Minibinder mutations against a Bacteroidales helix-turn-helix protein

A helical proline, with a glutamine on one side and a threonine on the other, marks the binding site on this helix-turn-helix domain-containing protein from Bacteroidales. All structures and binding outcomes described here came from computation, and none was measured.

Target sequence: MNIKKVIKEKGWTLERLAAEMTNKHGGKGITQPTVSQIINGNPSLDKLKEIANIIGISVSELLQDTTDNNTITCPNCGAKLEIKKVE

Starting 90-residue binder: SNLYDLEYNVPYNEKKIGKIYTVLLEELTKFLKEKFGDKLKSPITIKIEPDNDPNFLEIDAYFYLDGDDEDDIKEVYKFGKEILKRILND

Computed backbone of the complex, before any changes:
Amino acid sequence: MNIKKVIKEKGWTLERLAAEMTNKHGGKGITQPTVSQIINGNPSLDKLKEIANIIGISVSELLQDTTDNNTITCPNCGAKLEIKKVE
Amino acid sequence: SNLYDLEYNVPYNEKKIGKIYTVLLEELTKFLKEKFGDKLKSPITIKIEPDNDPNFLEIDAYFYLDGDDEDDIKEVYKFGKEILKRILND
């Protein structure tokens, strides 16, 4: 999962993103190290939605593997699956 | 232990890259050892590369830490910014 790479490709720094994220008191602003801990760990769906909304993309785009444009990764086993049209 | 990534974005200055690497590595290592002692589980790794905006450098400091205090890590991040500000204002 390359969340940092997607964020950077959209022109954001982690510090800029941190300034827009909601802290534990309901106000704006967390720290860059906290953003790094979130995106490198197992972020909740709510955190993913927050990040995606701030940078202006979908959660699906935020989670895309930038190395495989026509494949998806199985969430259970990590296997890569090729998307095909059946004609 | 947890992996930490302190990311800084500063104006591009090729002449300062060597000093950024050396001073940041030395000063952050000293600060982390003083603040965390045995909880610091690795040497610091410094990575410097062009940012996606070519007018800026991305600088990452990586280290492993057992346990954490969010306020202490915030202080380390701020210390690194002050080091970089000093180097770039020289």

The binder's first strand ran along target Gln32, Pro33, Ser36 and Gln37, with its second helix alongside, while several of its acidic side chains faced target Lys4 and Lys8. Each round mutated the reference, meaning the best design up to then.

Round 1. Binder Leu6, which rested against target Pro33 from the first strand, was mutated to Val, and Lys81, a second-helix residue salt-bridged to target Glu15, to Met. The variant scored far below the reference and had no reliable docked position. Shorter reach toward the proline, the lost charge pair, or both may have been responsible.

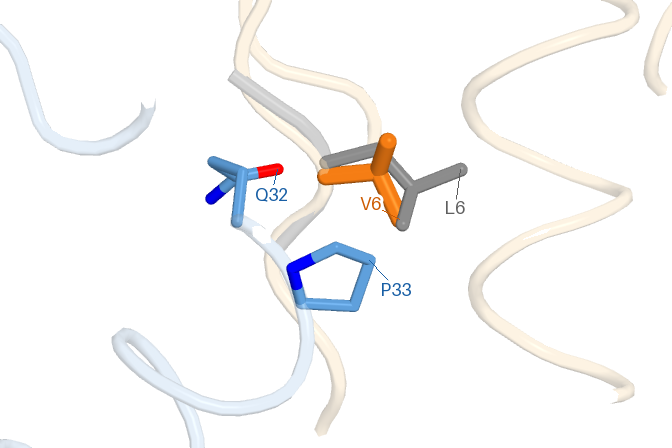
Leu6 to Val beside target Gln32 and Pro33, overlaid on the earlier pose, with the old side chain gray, the new one orange and target residues blue. Dashes in these pictures mark polar contacts in a single prediction; the text follows the consensus of the predictions, so the two can differ.

Round 2. Asp51 to Tyr replaced a loop residue paired with target Lys8, and Lys81 to Arg replaced the partner of target Glu15. Together they were predicted to diminish binding, and the placement became uncertain. Arg kept its charge whereas Tyr did not, which made position 51 the likelier, though unproven, cause.

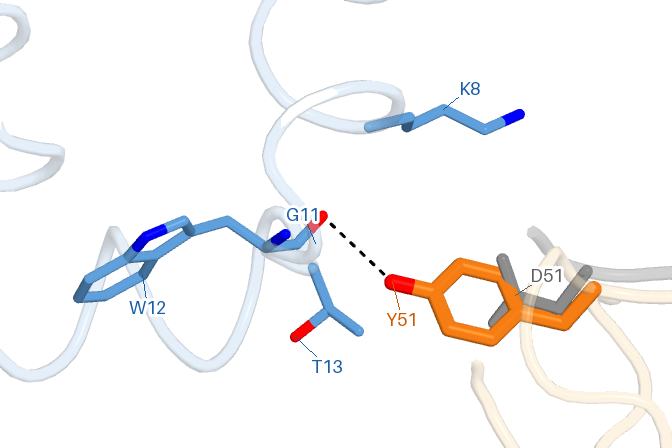
Asp51 to Tyr near target Lys8, Gly11, Trp12 and Thr13.

Round 3. Leu6 to Phe put an aromatic ring at the contact with target Pro33. The score was essentially unchanged. Phe still lay against the proline, which apparently accepted either nonpolar group, while binder Tyr77 lost touch with target Glu15.

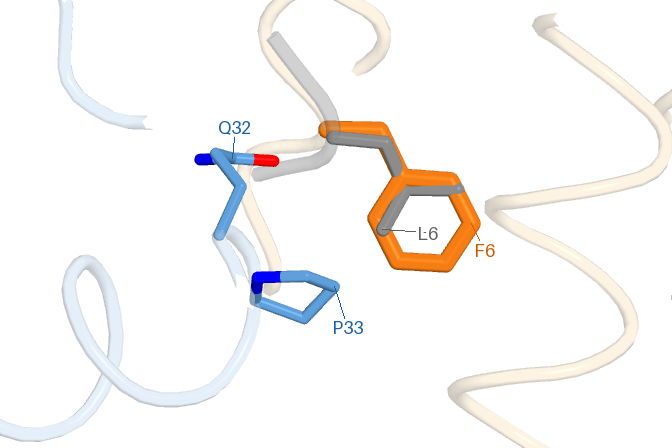
Leu6 to Phe beside target Gln32 and Pro33.

Round 4. Glu7 to Arg altered a first-strand residue that formed salt bridges with target Lys4 and Lys8, lay against Lys8, Leu14 and Gln32, and hydrogen-bonded to the Leu14 backbone and, through its own backbone, to Gln32. Predicted binding diminished sharply, and no dependable complex emerged. Arg probably both forfeited the carboxylate's interactions and repelled the lysines.

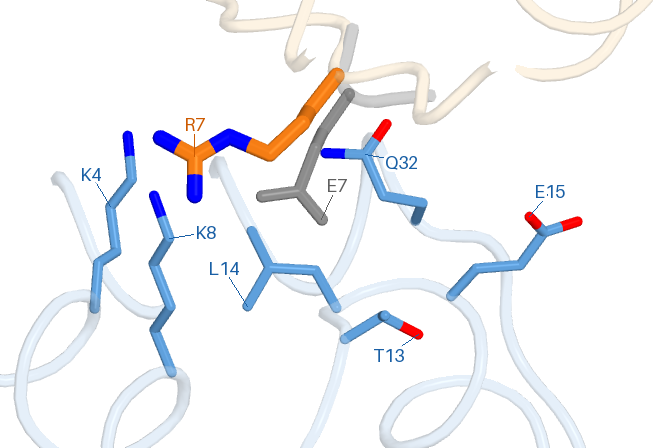
Glu7 to Arg among target Lys4, Lys8, Thr13, Leu14, Glu15 and Gln32.

Round 5. Asn52, a loop residue hydrogen-bonded to the backbone of target Lys8, became Leu. This scored below the reference, with the docking unresolved. Leu is similar in size but cannot make that bond, suggesting that the amide mattered.

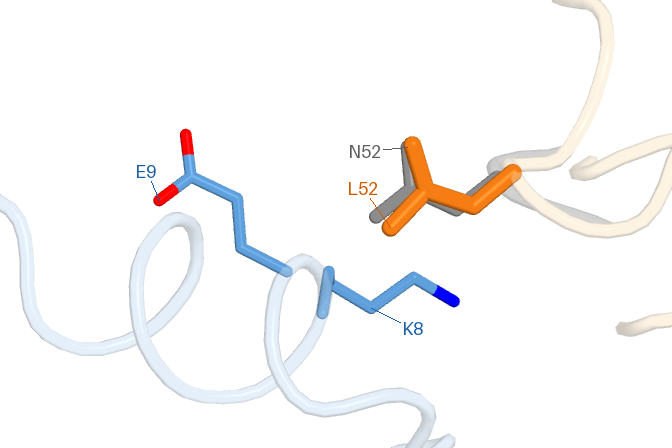
Asn52 to Leu near target Lys8 and Glu9, overlaid on the earlier pose.

Round 6. Glu7 to Gly removed the side chain bridging target Lys4 and Lys8, and Asn52 to Glu changed the link to the Lys8 backbone. The pair fell far below the reference. No trustworthy pose remained, and either mutation could have contributed.

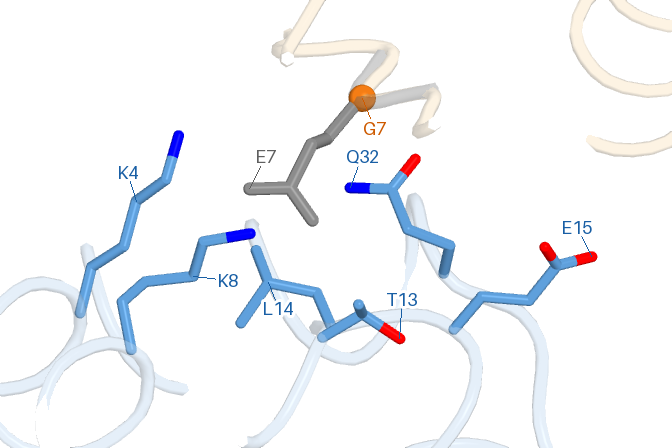
Glu7 to Gly with target Lys4, Lys8, Thr13, Leu14, Glu15 and Gln32, overlaid on the earlier pose.

Round 7. Asn52 to Asp, again at the target Lys8 backbone, came with Tyr62 to Phe, at a third-strand position that only grazed target Lys4. Binding was predicted to diminish, and the binder could not be placed with confidence. Asp lacks the hydrogen-bond donor of Asn, a possible cause, although the Tyr hydroxyl had gone too.

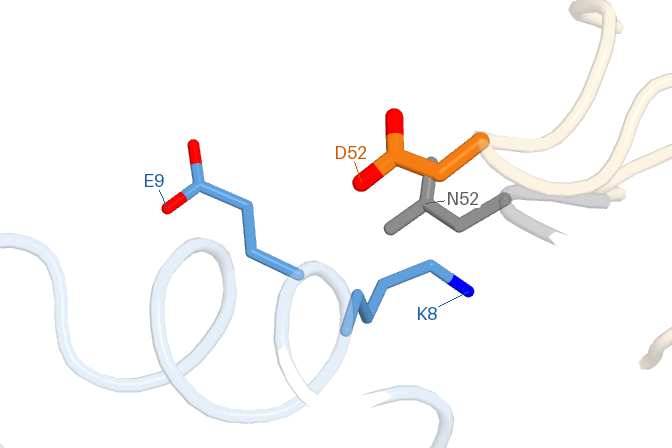
Asn52 to Asp near target Lys8 and Glu9.

Round 8. Tyr62 to Phe was made alone, at the same glancing contact with target Lys4. It scored about level with the reference. Phe had no consistent target contact, so the hydroxyl seemed dispensable, pointing to Asp52 as the problem in round 7.

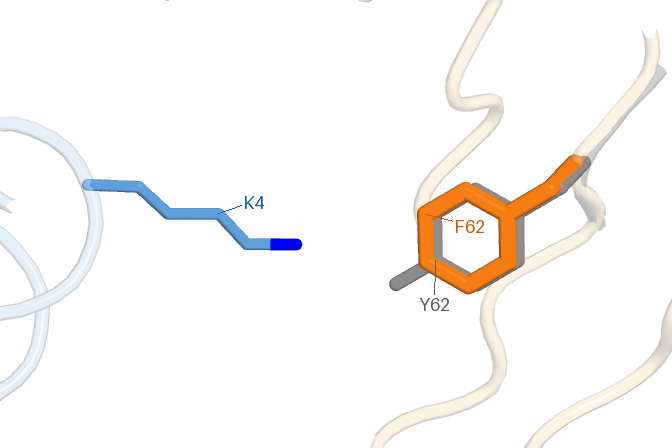
Tyr62 to Phe near target Lys4.

Round 9. Asn2, which brushed target Gln37 from the start of the first strand, was mutated to Ser. Predicted binding hardly moved. Ser made equally faint contact, so there was probably little to gain or lose.

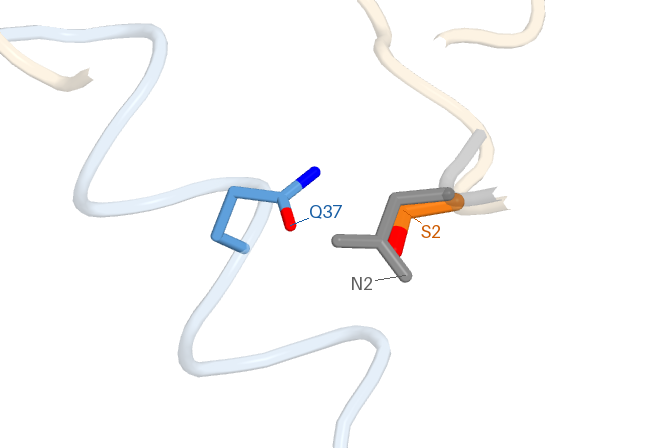
Asn2 to Ser near target Gln37.

Round 10. Lys74 to Asp reversed a charge on the second helix, where the side chain leaned on target Thr31. The mutation was predicted to boost binding and joined the reference. Asp kept that contact, while binder Glu7 stopped packing against target Gln32. The contacts did not explain the gain, though shedding a positive charge may have suited this lysine-rich target.

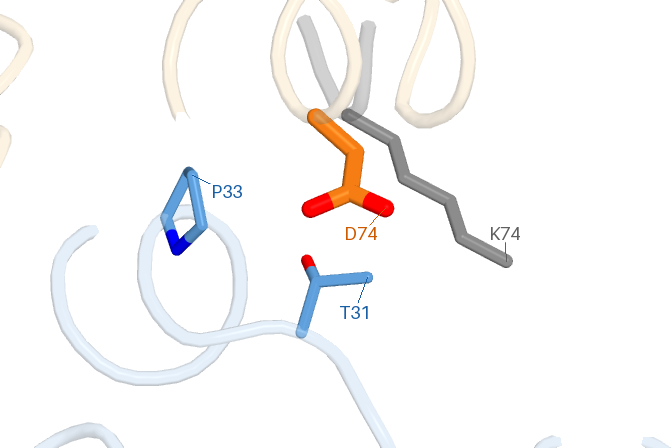
Lys74 to Asp beside target Thr31 and Pro33.

Round 11. Tyr4 to Phe changed a first-strand ring lying on target Gln37, and Asp74 to Asn neutralized the neighbor of target Thr31. The variant scored on a par with the reference and was not kept. Both contacts persisted, hinting that round 10 owed more to removing Lys than to adding a negative charge.

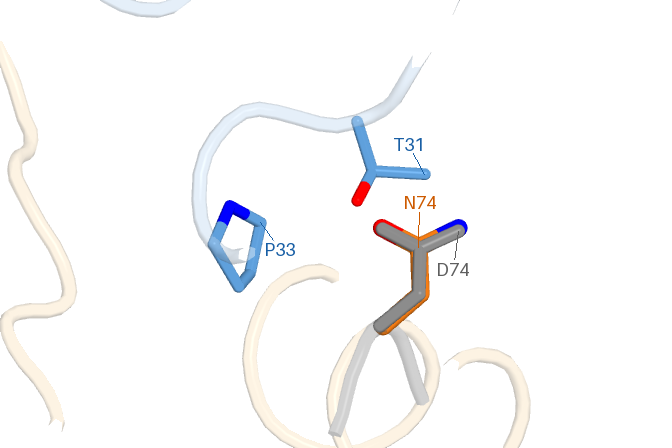
Asp74 to Asn beside target Thr31 and Pro33.

Round 12. Leu6, on target Pro33, and Lys81, paired with target Glu15, both became Arg. The result scored well below the reference and lacked a credible pose. A charged group plausibly suited the nonpolar proline poorly, but Arg81 had also appeared in round 2 and could not be cleared.

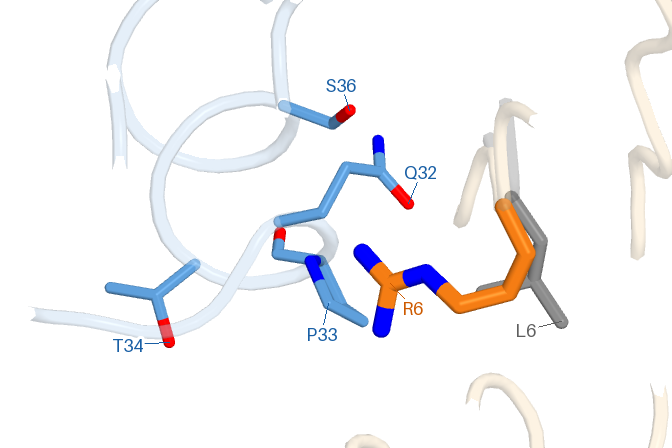
Leu6 to Arg with target Gln32, Pro33, Thr34 and Ser36, overlaid on the earlier pose.

Round 13. Asp5 to Asn changed a first-strand residue with a salt bridge to target Lys4 and backbone hydrogen bonds to Gln32 and Ser36. Glu70 to Asn changed a second-helix residue hydrogen-bonded to target Thr34. These mutations were predicted to diminish binding. Asn5 kept the backbone bonds and added a bond to Ser36 but lost the salt bridge, and Asn70 made no lasting contact. Binder Asp74 gained a hydrogen bond to target Thr31, while binder Glu7 lost its bond to target Leu14. The new bonds apparently did not offset the losses.

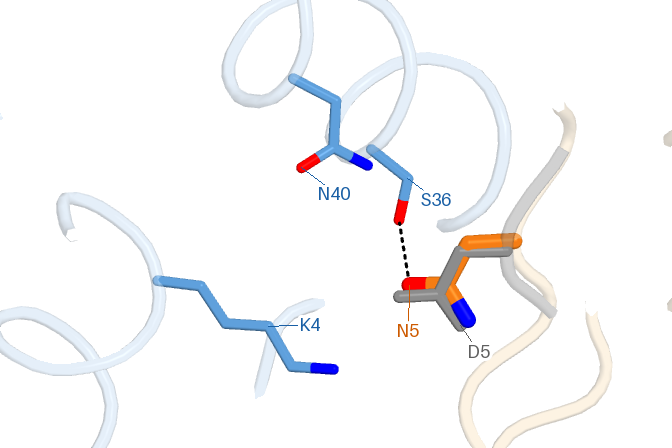
Asp5 to Asn with target Lys4, Ser36 and Asn40, the old binder overlaid on the new pose.

Round 14. Glu7 to Gly, this time alone, removed the carboxylate held by target Lys4, Lys8 and the Leu14 backbone. The score dropped far below the reference, and the docking was unreliable. Since Gly adds no repulsion, the Glu side chain itself seemed necessary, although added strand flexibility may also have hurt.

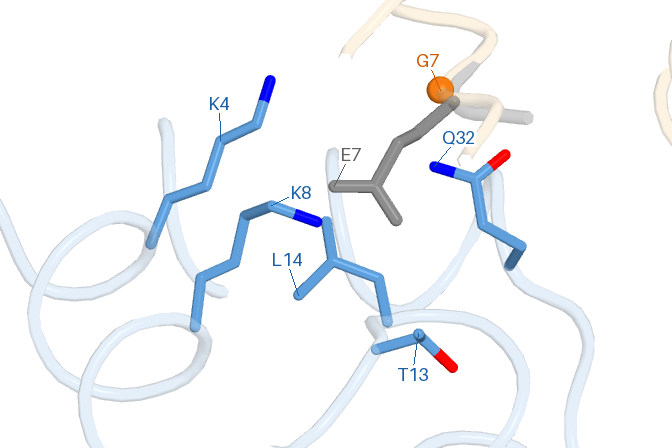
Glu7 to Gly among target Lys4, Lys8, Thr13, Leu14 and Gln32.

Round 15. Asn2 to Ser, at the fringe of target Gln37, was combined with Leu6 to Phe, on target Pro33. The pair scored above the reference and replaced it. Both positions kept their contacts, binder Asn9 gained a hydrogen bond to target Lys8, and binder Tyr77 left target Glu15. Each mutation had been neutral alone, before Asp74 was present, so small effects may have added up or depended on that background.

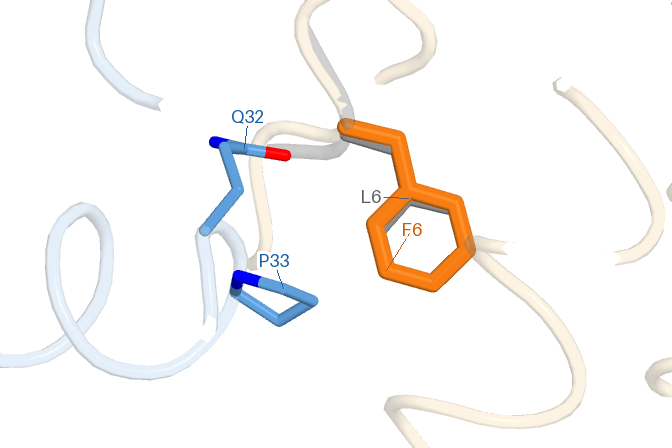
Leu6 to Phe next to target Gln32 and Pro33.

Round 16. Phe63 to Gln, in the third strand, and Gly67 to Ser, in a loop, changed residues with no regular target contact. The combination was predicted to boost binding and became the reference. Neither new residue engaged the target, but binder Ser2, Leu3 and Tyr4 now packed against target Gln37, Asn40 and Pro33 respectively, and Leu3 lost its backbone bond to Gln37. An indirect reseating of the first strand was a plausible explanation, attributable to neither mutation alone.

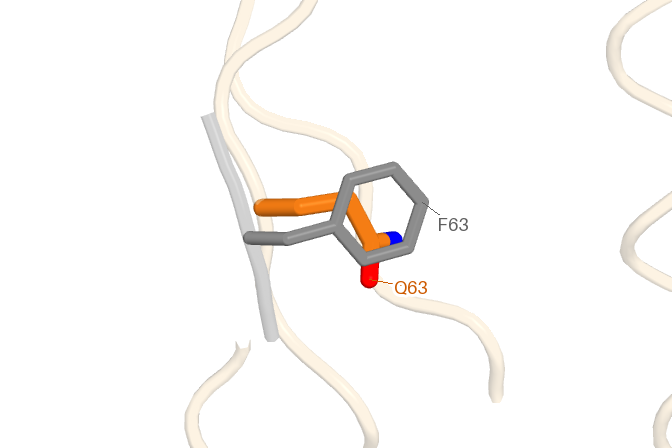
Phe63 to Gln, with no target residue close enough to be drawn.

Round 17. Glu58 to Lys reversed a third-strand charge paired with target Lys4 and Lys8, and Tyr77 to Trp enlarged a second-helix ring lying on target Gln32 and Pro33. A steep fall in binding was predicted. Trp kept those contacts, reached target Glu15 and hydrogen-bonded to Gln32. Lys58, however, only skimmed target Lys8, and binder Asp51 lost its salt bridge there too. Disruption of the acidic cluster was the likelier cause, though Trp was not tested separately.

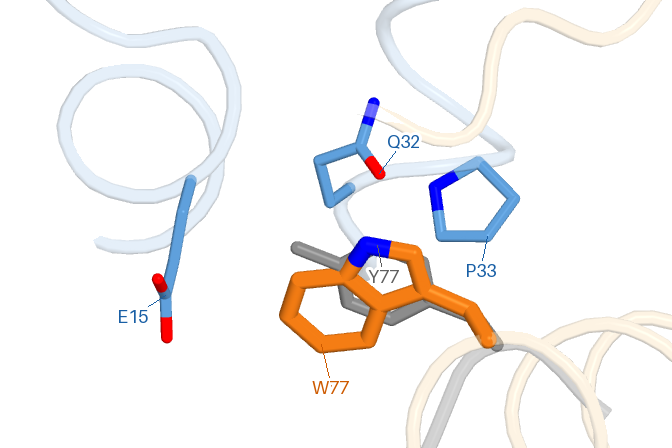
Tyr77 to Trp beside target Glu15, Gln32 and Pro33.

Round 18. Asn52 to Asp, at the hydrogen bond to the target Lys8 backbone, was paired with Glu70 to Arg, at what was by then a marginal contact with target Thr34. The variant scored far below the reference. Asp52 lost the bond and merely brushed target Lys8 and Glu9, and Arg70 scarcely reached target Thr34 and Gln37. A missing donor fitted every substitution at position 52, though the added positive charge may have contributed.

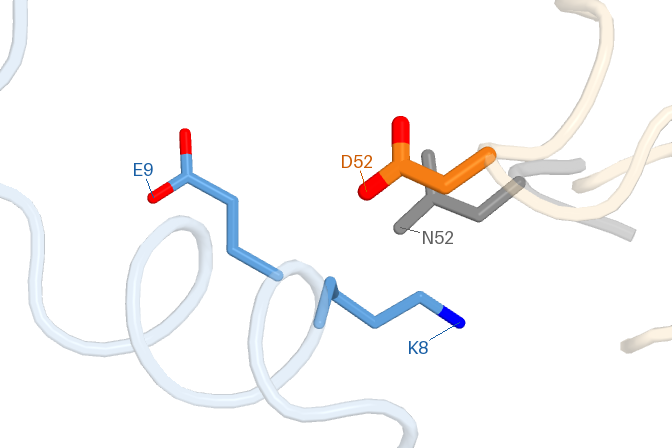
Asn52 to Asp close to target Lys8 and Glu9.

The best design was the round 16 reference, carrying Asn2 to Ser, Leu6 to Phe, Phe63 to Gln, Gly67 to Ser and Lys74 to Asp. It scored far above the start, with a confidently predicted interface.

Final sequence: SSLYDFEYNVPYNEKKIGKIYTVLLEELTKFLKEKFGDKLKSPITIKIEPDNDPNFLEIDAYQYLDSDDEDDIDEVYKFGKEILKRILND

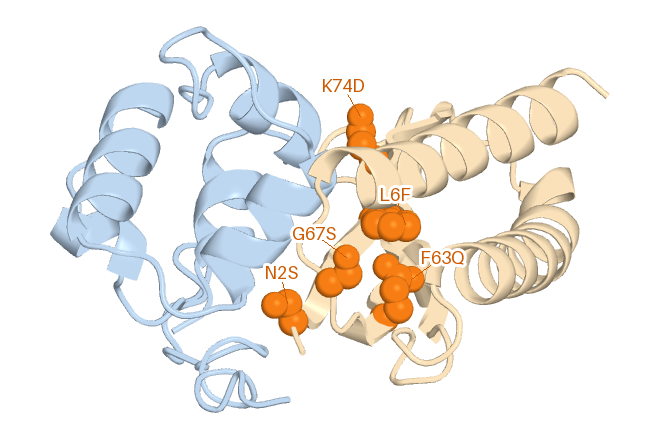
The final complex, with the target pale blue, the binder pale orange and side chains that differ from the start as orange spheres.

The predictions favored acidic binder residues around target Lys4 and Lys8: Glu7 most clearly, supported by Asp5, Asp51, Glu58 and Asp60. They also favored Asn52 at the target Lys8 backbone, and first-strand backbone bonds to target Gln32 and Ser36. Target Pro33 was best covered by nonpolar surface, with Phe or Leu at binder position 6, flanked by Tyr4, Ile73 and Tyr77. Asp, or apparently Asn, at position 74 suited target Thr31, and Lys81 was worth keeping opposite target Glu15, although it was never mutated alone. The changes to avoid, by these predictions, were removing or reversing the charges facing the two lysines, replacing the amide at position 52 and, less certainly, putting a small or charged side chain at position 6.